Researcher: How can one small protein cover a surface where oily side chains sit among charged and polar ones, replacing the water it displaces? The target is a bacterial antitoxin SocA-like Panacea domain-containing protein, and the binder has three helices.

Target: MYNPITIANYFIYKSIDEGMPITPMKVLKLVYIAHGWHLGLRKEPLLTEQTEAWKYGPVVESVYRAFKIFGKGDIDGLKFFSRSDKTEFDELLSNQDDKLFLDKIWDTYKPFSGTQLSNLTHMENTPWYITWHENGGSLMHGAIIPNNLIKIHYEEKAVKNNA

Starting binder: DDDDDEEEFESIYLSEAAKDGSFSVELLKAIGDPKLLKKAKKEVKKMDKIADKKMSDLIKEYGYKK

Computed backbone of the complex, before any changes:
Amino acid sequence: MYNPITIANYFIYKSIDEGMPITPMKVLKLVYIAHGWHLGLRKEPLLTEQTEAWKYGPVVESVYRAFKIFGKGDIDGLKFFSRSDKTEFDELLSNQDDKLFLDKIWDTYKPFSGTQLSNLTHMENTPWYITWHENGGSLMHGAIIPNNLIKIHYEEKAVKNNA
Amino acid sequence: DDDDDEEEFESIYLSEAAKDGSFSVELLKAIGDPKLLKKAKKEVKKMDKIADKKMSDLIKEYGYKK
């Protein structure tokens, strides 16, 4: 498992390396989507923190707080808040299996905007939709989207696309 | 503060949608135009299918083979 900031930094690193700008909204959704496929395919959480249901989609609060300063603009650098953040990022860069997984997420979703990715996570029968509309998330702040619900959703996507 | 974060998040989301010309599904629900909402949902489903197809190689690697 990784701190969500480490995963965000990896996608920002890819965006800078490829000259393909990334916004706070886009990095936030890529982190969530990577966590979803990791649960569905590798059967374990990617992130050390839980996902919350907000009005406009799933949010990992630490990632939002770290990068919201950029607003709708492009993120132009990595964020390291401690030595352990830098150490964990370097450990990720040394883990070929984790990099290949994250590279596939990046290559798949990089053509889409943050708004488009947000809309995708909002559709009926998504973990966000169930949490927000069916399990009372709209009546509270920071309702948790359970990892098991995310796992089931992405397992279903894997089965459908294996046929 | 949590309330300020959610208002700020909404502003960022709507600003990005306006910037890139994308439809906001939540805004279209509020406007109540069923033709535009249906069109927007169709585009989201198309995008999802494209992404899922690109994921097929990784799906096969983790044992979801045909």
């Amino acid at each position: 498992m990784y701190n969500p900031i480490t995963i965000a930094n990896y996608f920002i690193y890819k965006s800078i390396d490829e000259g393909m700008p990334i916004t706070p909204m886009k990095v936030l959704k890529l982190v969530y989507i990577a966590h979803g496929w990791h649960l569905g395919l590798r059967k374990e959480p990617l992130l050390t923190e839980q996902t919350e249901a907000w009005k406009y989609g799933p949010v990992v609060e630490s990632v939002y707080r770290a990068f919201k300063i950029f607003g709708k603009g492009d993120i132009d650098g990595l964020k390291f808040f401690s030595r352990s953040d830098k150490t964990e990022f370097d450990e990720l860069l040394s883990n070929q299996d984790d990099k290949l997984f994250l590279d596939k997420i990046w290559d798949t979703y990089k053509p889409f905007s943050g708004t488009q990715l947000s809309n995708l996570t909002h559709m009926e029968n998504t973990p966000w939709y169930i949490t927000w509309h069916e399990n009372g998330g709209s009546l509270m702040h920071g309702a948790i989207i359970p990892n098991n619900l995310i796992k089931i959703h992405y397992e279903e996507k894997a089965v459908k696309n294996n046929a | 503060d949590d309330d300020d974060d959610e208002e700020e998040f909404e502003s960022i989301y709507l600003s990005e949608a306006a910037k890139d010309g994308s439809f906001s599904v939540e805004l279209l629900k509020a406007i109540g135009d069923p033709k535009l909402l249906k069109k927007a949902k169709k585009e989201v489903k198309k995008m999802d299918k494209i992404a899922d197809k690109k994921m097929s190689d990784l799906i096969k690697e983790y044992g979801y083979k045909k």

Modeller: The structures and outcomes here are computed predictions, not measurements. Each step mutates the binder and is compared with the parent sequence, the best design so far.

Researcher: Is A17→S + D48→M + M55→L an upgrade?

Modeller: No, more of a predicted sidegrade. In helix 3, M48 trades a salt bridge to target K157 for contact with target M123, and L55 swaps target I105 for Y109. S17 loses a backbone hydrogen bond to target T115.

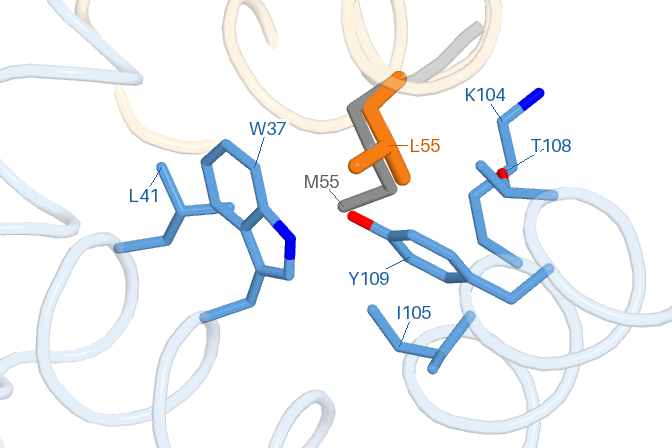
M55→L near target W37, I105 and Y109, with the old side chain gray, the new orange and target residues blue. In every panel, a dashed line is a polar contact in that particular model; only those that persist from model to model count as bonds in the text.

Researcher: Does D2→T + E16→D + S22→N favour or disfavour binding?

Modeller: Neither, in the prediction. T2 loses the salt bridge to target R65. The shorter D16 leaves target M25 but still hydrogen-bonds to target T23, while loop residue N22 replaces binder D20 as the partner of target S113.

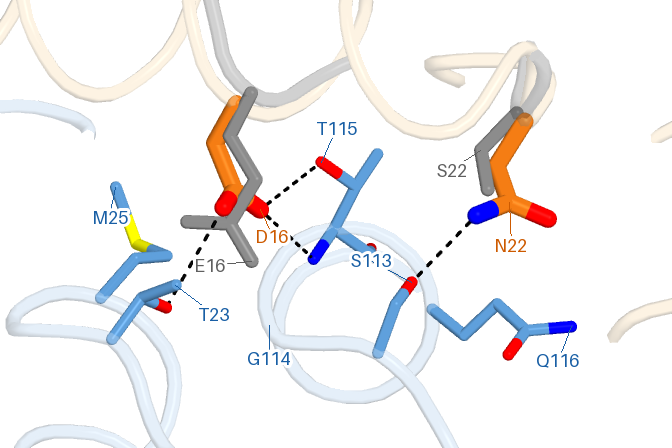
E16→D + S22→N near target T23, S113 and T115.

Researcher: Is the F23→Y + S24→A variant a stronger binder?

Modeller: No, it is expected to bind about as well. Loop position 23 bonds to target N119 through its backbone, which either ring allows, and position 24 only grazes the target.

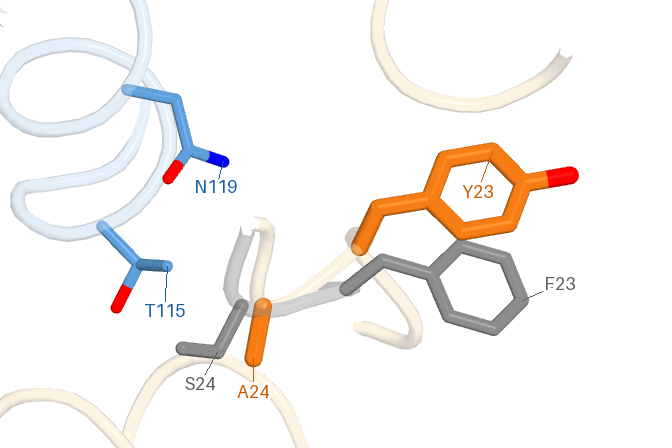
F23→Y + S24→A beside target T115 and N119.

Researcher: With E8→S + Y13→H, would binding suffer?

Modeller: No, modelled binding holds steady. In helix 1, S8 loses the salt bridge to target K68. H13 drops the hydrogen bond to target N119 but still meets target M25 and Y56, which may suffice.

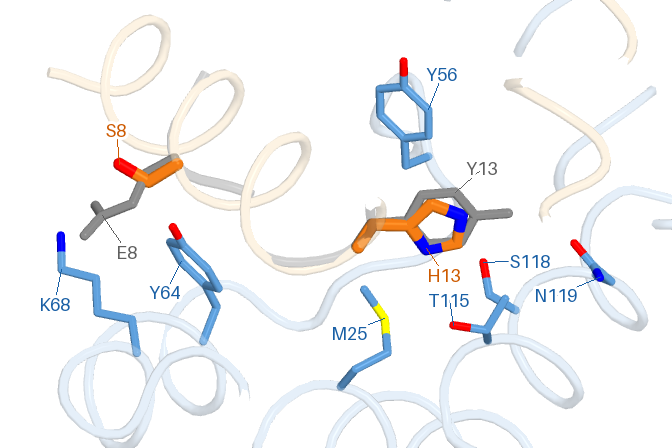
Y13→H + E8→S with target M25, Y56 and K68.

Researcher: What's the likely effect of E6→I + K41→L + M55→Q?

Modeller: A predicted loss in binding. I6 gives up a hydrogen bond to target H141, and L41 a salt bridge to target E124. Q55 bonds to target T108 but leaves target I105, putting an amide in an oily spot. Any of these could contribute.

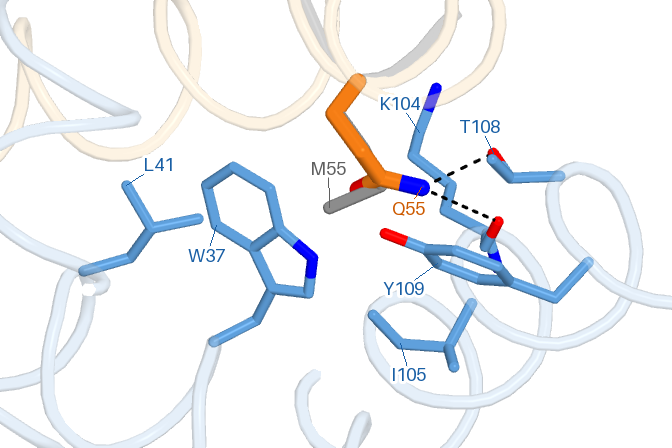
M55→Q near target W37, I105 and T108.

Researcher: Is binding increased, decreased or unchanged by D3→H + E8→I?

Modeller: Unchanged, as computed. H3 loses the hydrogen bond to target H141, and I8 the salt bridge to target K68. That bridge again looks dispensable, perhaps because water readily replaces it.

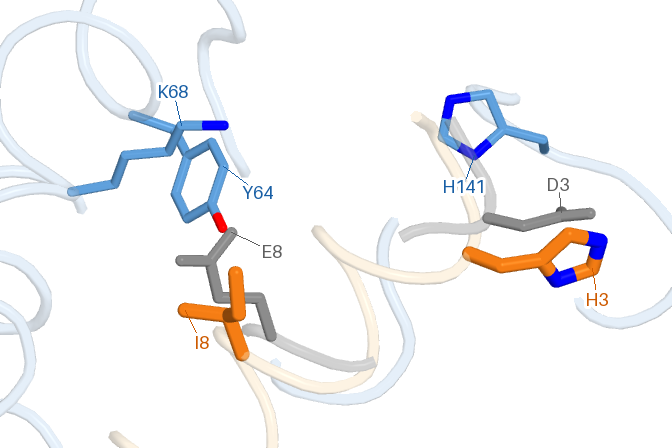
E8→I + D3→H with target Y64, K68 and H141.

Researcher: Is Y13→E + S15→A + K19→E an upgrade?

Modeller: No, a modelled sidegrade. Even without a ring, E13 contacts target M25 and Y56. A15 stays against target K72, and E19 replaces a bond to that lysine's backbone with a salt bridge.

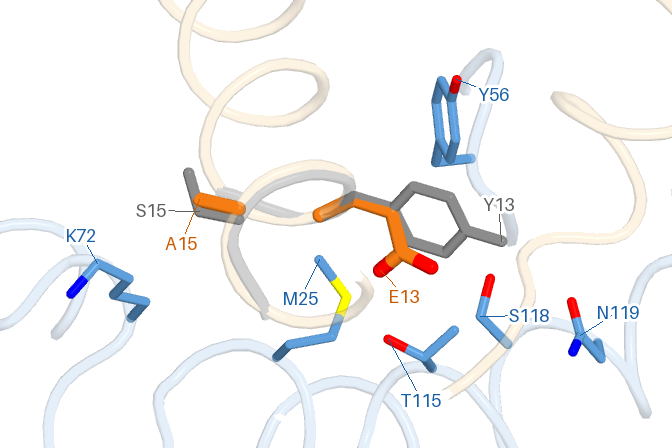
Y13→E + S15→A near target M25, Y56 and K72.

Researcher: Comment on whether V25→I + E26→Q + I50→K favours binding.

Modeller: It favours predicted binding, and this becomes the parent sequence. In helix 2, the larger I25 reaches target H122, and Q26 bonds to the backbone of target K55, plausibly because an amide can donate a hydrogen bond where a carboxylate cannot. Position 50 has no lasting contact before or after. No single mutation can be credited.

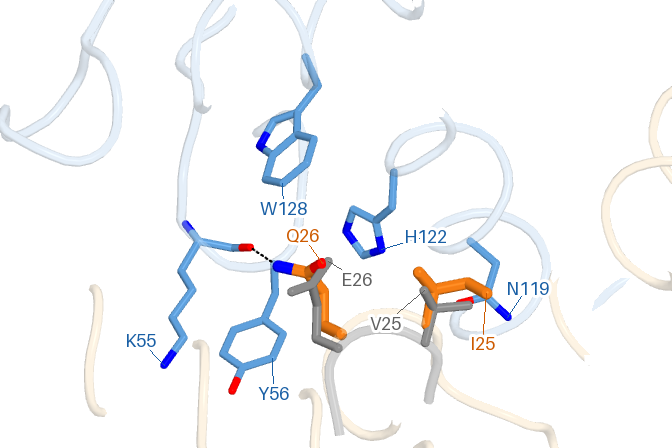
E26→Q + V25→I with target K55, N119 and H122.

Researcher: Is the V44→L + M55→F + K60→L variant stronger?

Modeller: No, it's predicted to be weaker. F55 adds target L41, F101 and K104 as neighbours, but L44 loses target L120, and L60 the bond to the backbone of target A163. Touching more residues need not mean fitting better.

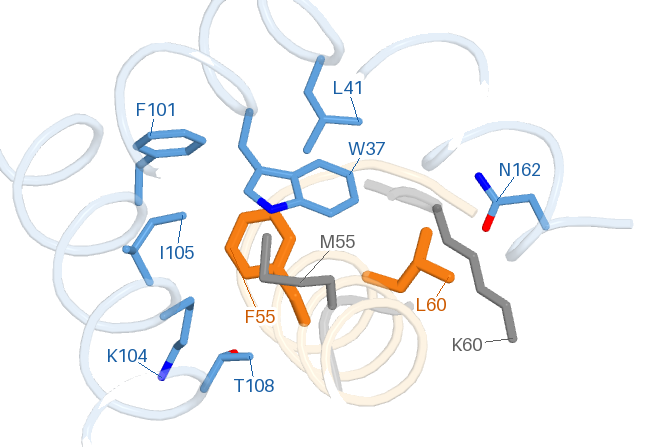
M55→F + K60→L with target W37, F101 and N162.

Researcher: If K19→G + L58→F were made, would binding suffer?

Modeller: No, it is expected to hold steady. G19 loses the bond to the backbone of target K72. F58 leaves target L41 but stays against target F101 and K104, apparently an adequate hydrophobic substitute.

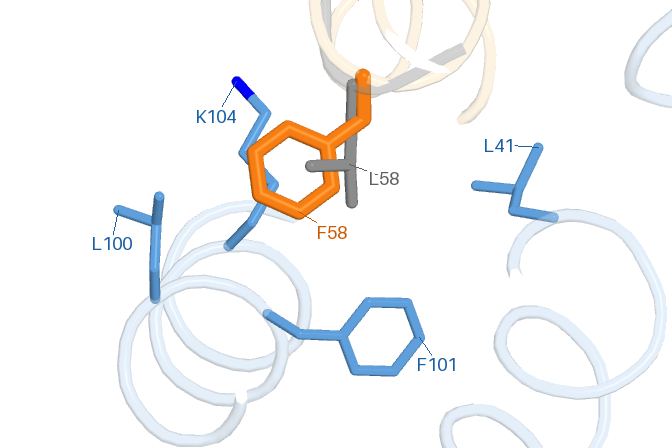
L58→F near target L41, F101 and K104.

Researcher: What's the likely effect of I12→V + K41→R?

Modeller: A loss in computed binding. The smaller V12 exchanges target Y64 for K72. R41 remains positive yet loses the salt bridge to target E124, so even conservative swaps can shift the geometry.

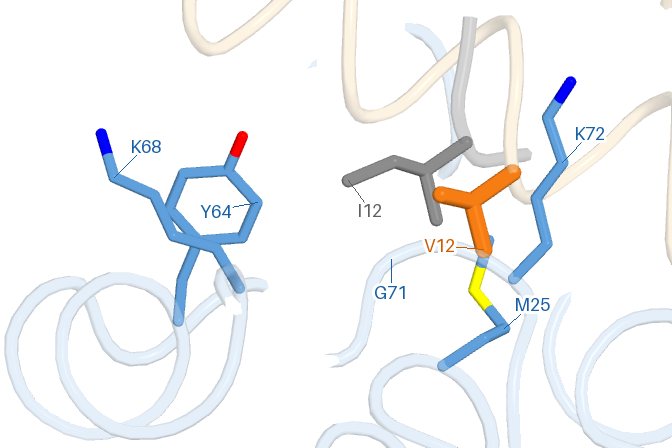
I12→V near target Y64, G71 and K72.

Researcher: Classify the effect of I12→W + M55→Q + S56→T on binding.

Modeller: Decreased, by prediction. W12 spreads onto target P24 and M25, and T56 meets target N161, while Q55 again loses target I105. Both glutamine variants fare worse, hinting that this spot prefers a nonpolar chain, though neither isolates it.

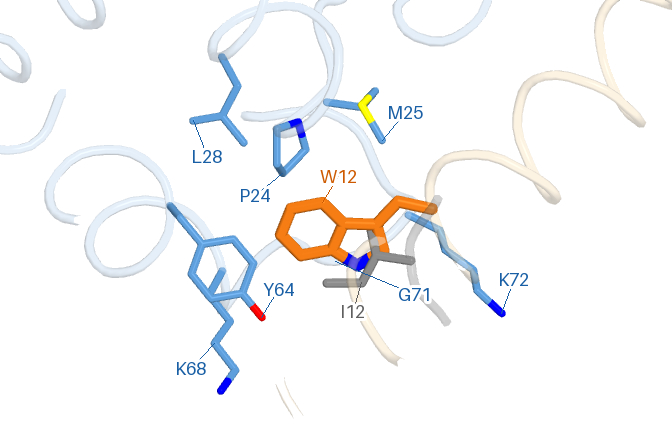
I12→W with target P24, M25 and Y64.

Researcher: Is E10→K + K29→R an upgrade?

Modeller: Yes, a predicted upgrade, and both join the parent sequence. Where K29 only brushes the target, R29 reaches from helix 2 to pair with target E124, bond to the backbone of target H122 and rest against target Y129. Arginine's broad, multi-donor head may explain this. K10 stays against target Y56 without the hydrogen bond, and its share is unknown.

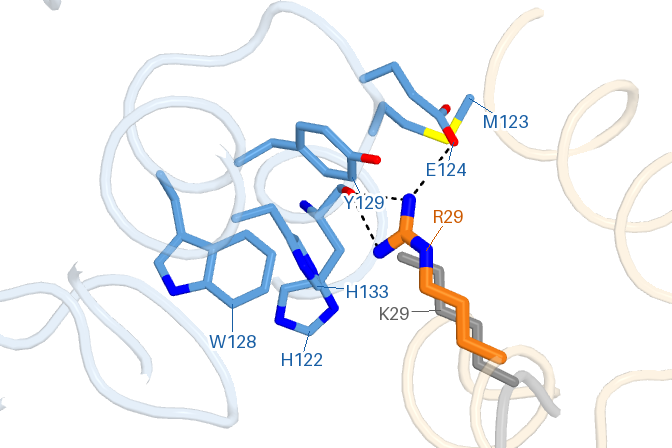
K29→R with target H122, E124 and Y129.

Researcher: Does F9→V + I59→Q favour or disfavour binding?

Modeller: It strongly disfavours modelled binding. F9 fills a pocket of target M25, L28, W54, Y56, V59 and Y64, of which valine reaches only W54 and Y64. Q59 leaves target W37 and A158 for L41. Lost hydrophobic burial at either site is a plausible cause.

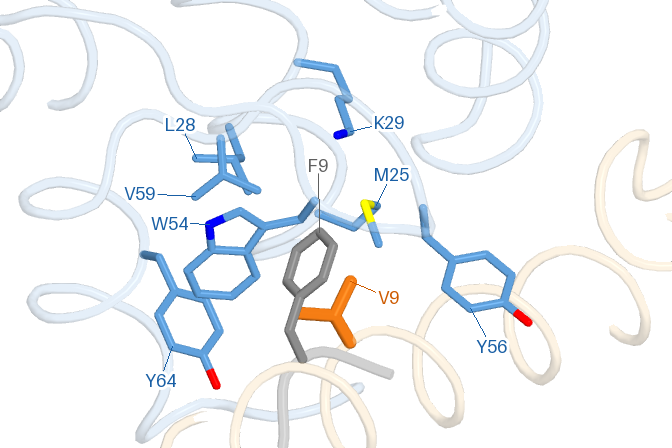
F9→V among target M25, L28, W54 and Y64.

Researcher: Is the I25→F + D52→I + M55→W variant a stronger binder?

Modeller: No, it's predicted to be far weaker. I52 forfeits the salt bridge to target K157 and the hydrogen bond to target N161. F25 adds target M123 and W55 adds target L41, F101 and K104, but the rings may crowd the interface.

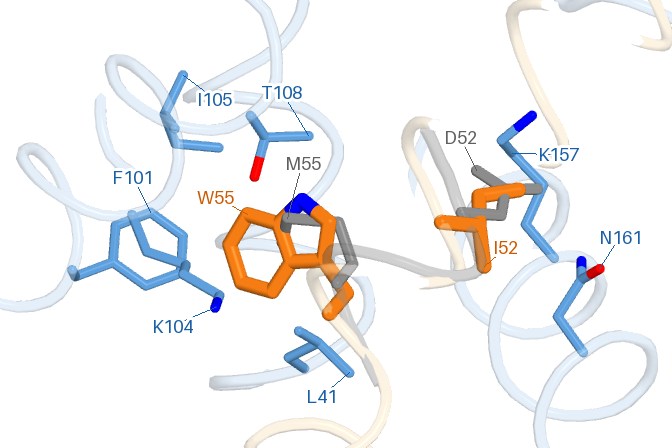
M55→W + D52→I with target F101, K157 and N161.

Researcher: With E8→R + I25→W, would binding suffer?

Modeller: Yes, computed binding suffers badly. R8 replaces the salt bridge with a like charge near target K68, and W25 extends to target M123. Earlier steps tolerate losing that bridge, so repulsion or bulk at position 25 seems likelier.

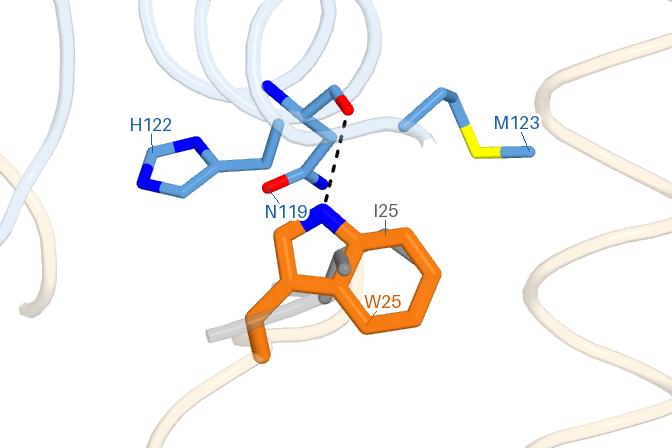
I25→W beside target N119, H122 and M123.

Researcher: What's the likely effect of Q26→Y + I59→Y?

Modeller: A predicted loss. Y26 gives up the bond to the backbone of target K55 and contact with target H122. Y59 gains other neighbours but leaves target W37. Neither ring reproduces the contacts it replaces.

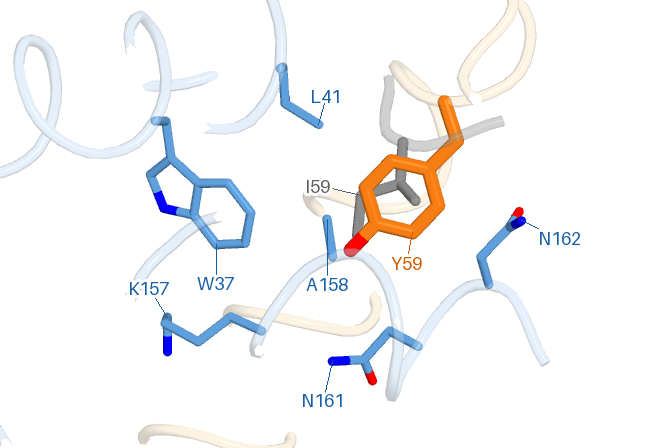
I59→Y near target W37, L41 and A158.

Researcher: Classify the effect of Y13→H + R29→W + Y62→W.

Modeller: Predicted binding is sharply decreased. W29 loses all of arginine's contacts, whereas W62 keeps target L41 and R42, and H13 keeps target M25 and Y56. With H13 tolerated earlier, position 29 is the main suspect.

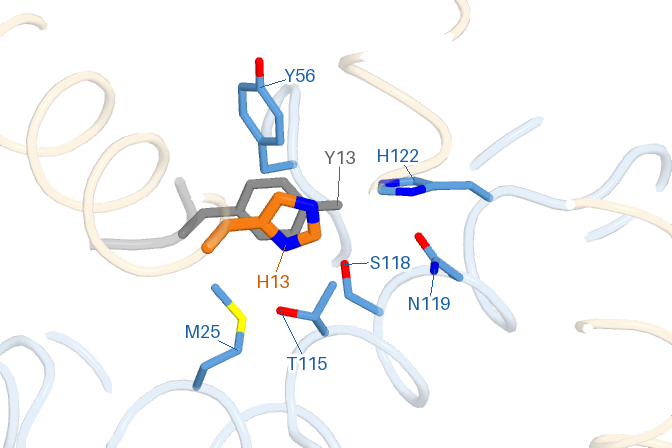
Y13→H with target M25, Y56 and T115.

Researcher: Is A17→G + K41→R + A51→G an upgrade?

Modeller: No, a modelled downgrade. G51 loosens contact with target Y109, but G17 gains a backbone bond to target T115, and R41 keeps its bridge to target E124 this time. The contacts explain little, though glycines may destabilise the helices.

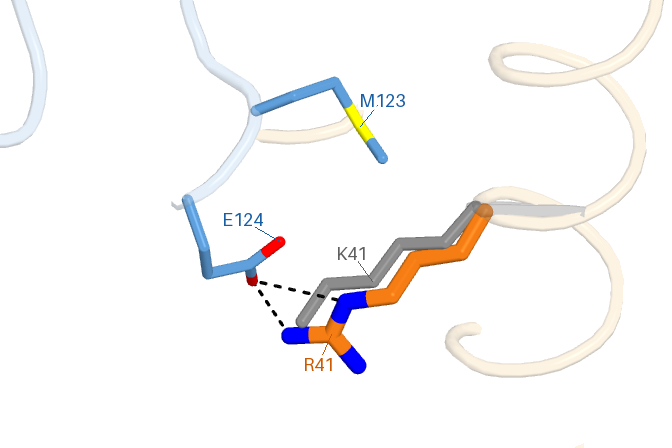
K41→R beside target M123 and E124.

Researcher: Which design is best overall?

Modeller: The one carrying E10→K + V25→I + E26→Q + K29→R + I50→K, predicted to bind far better than the start, with a confidently modelled interface.

Final binder: DDDDDEEEFKSIYLSEAAKDGSFSIQLLRAIGDPKLLKKAKKEVKKMDKKADKKMSDLIKEYGYKK

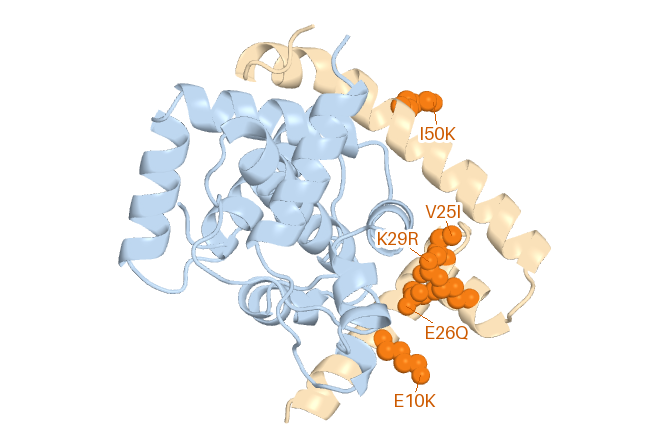
The final complex, with the target pale blue, the binder pale orange and mutated side chains as orange spheres.

Researcher: What does this target want from a binder?

Modeller: The predictions favour hydrophobic contacts of the right size, framed by polar partners, although grouped mutations leave individual roles inferred. In helix 1, they favour F9 in the pocket around target W54, with I12 alongside. In helix 2, they favour I25, an amide at 26 for the target backbone, and R29 for target E124. In helix 3, they favour flexible M55 and aliphatic I59 against target W37, with K41 and D52 pairing with target E124 and K157.

Binder positions 13 and 19 look permissive. The changes to avoid are shrinking F9, polar replacements at 55 or 59, rings at 25, 26, 29, 55 or 59, arginine at 8 or 41, and glycines at 17 and 51.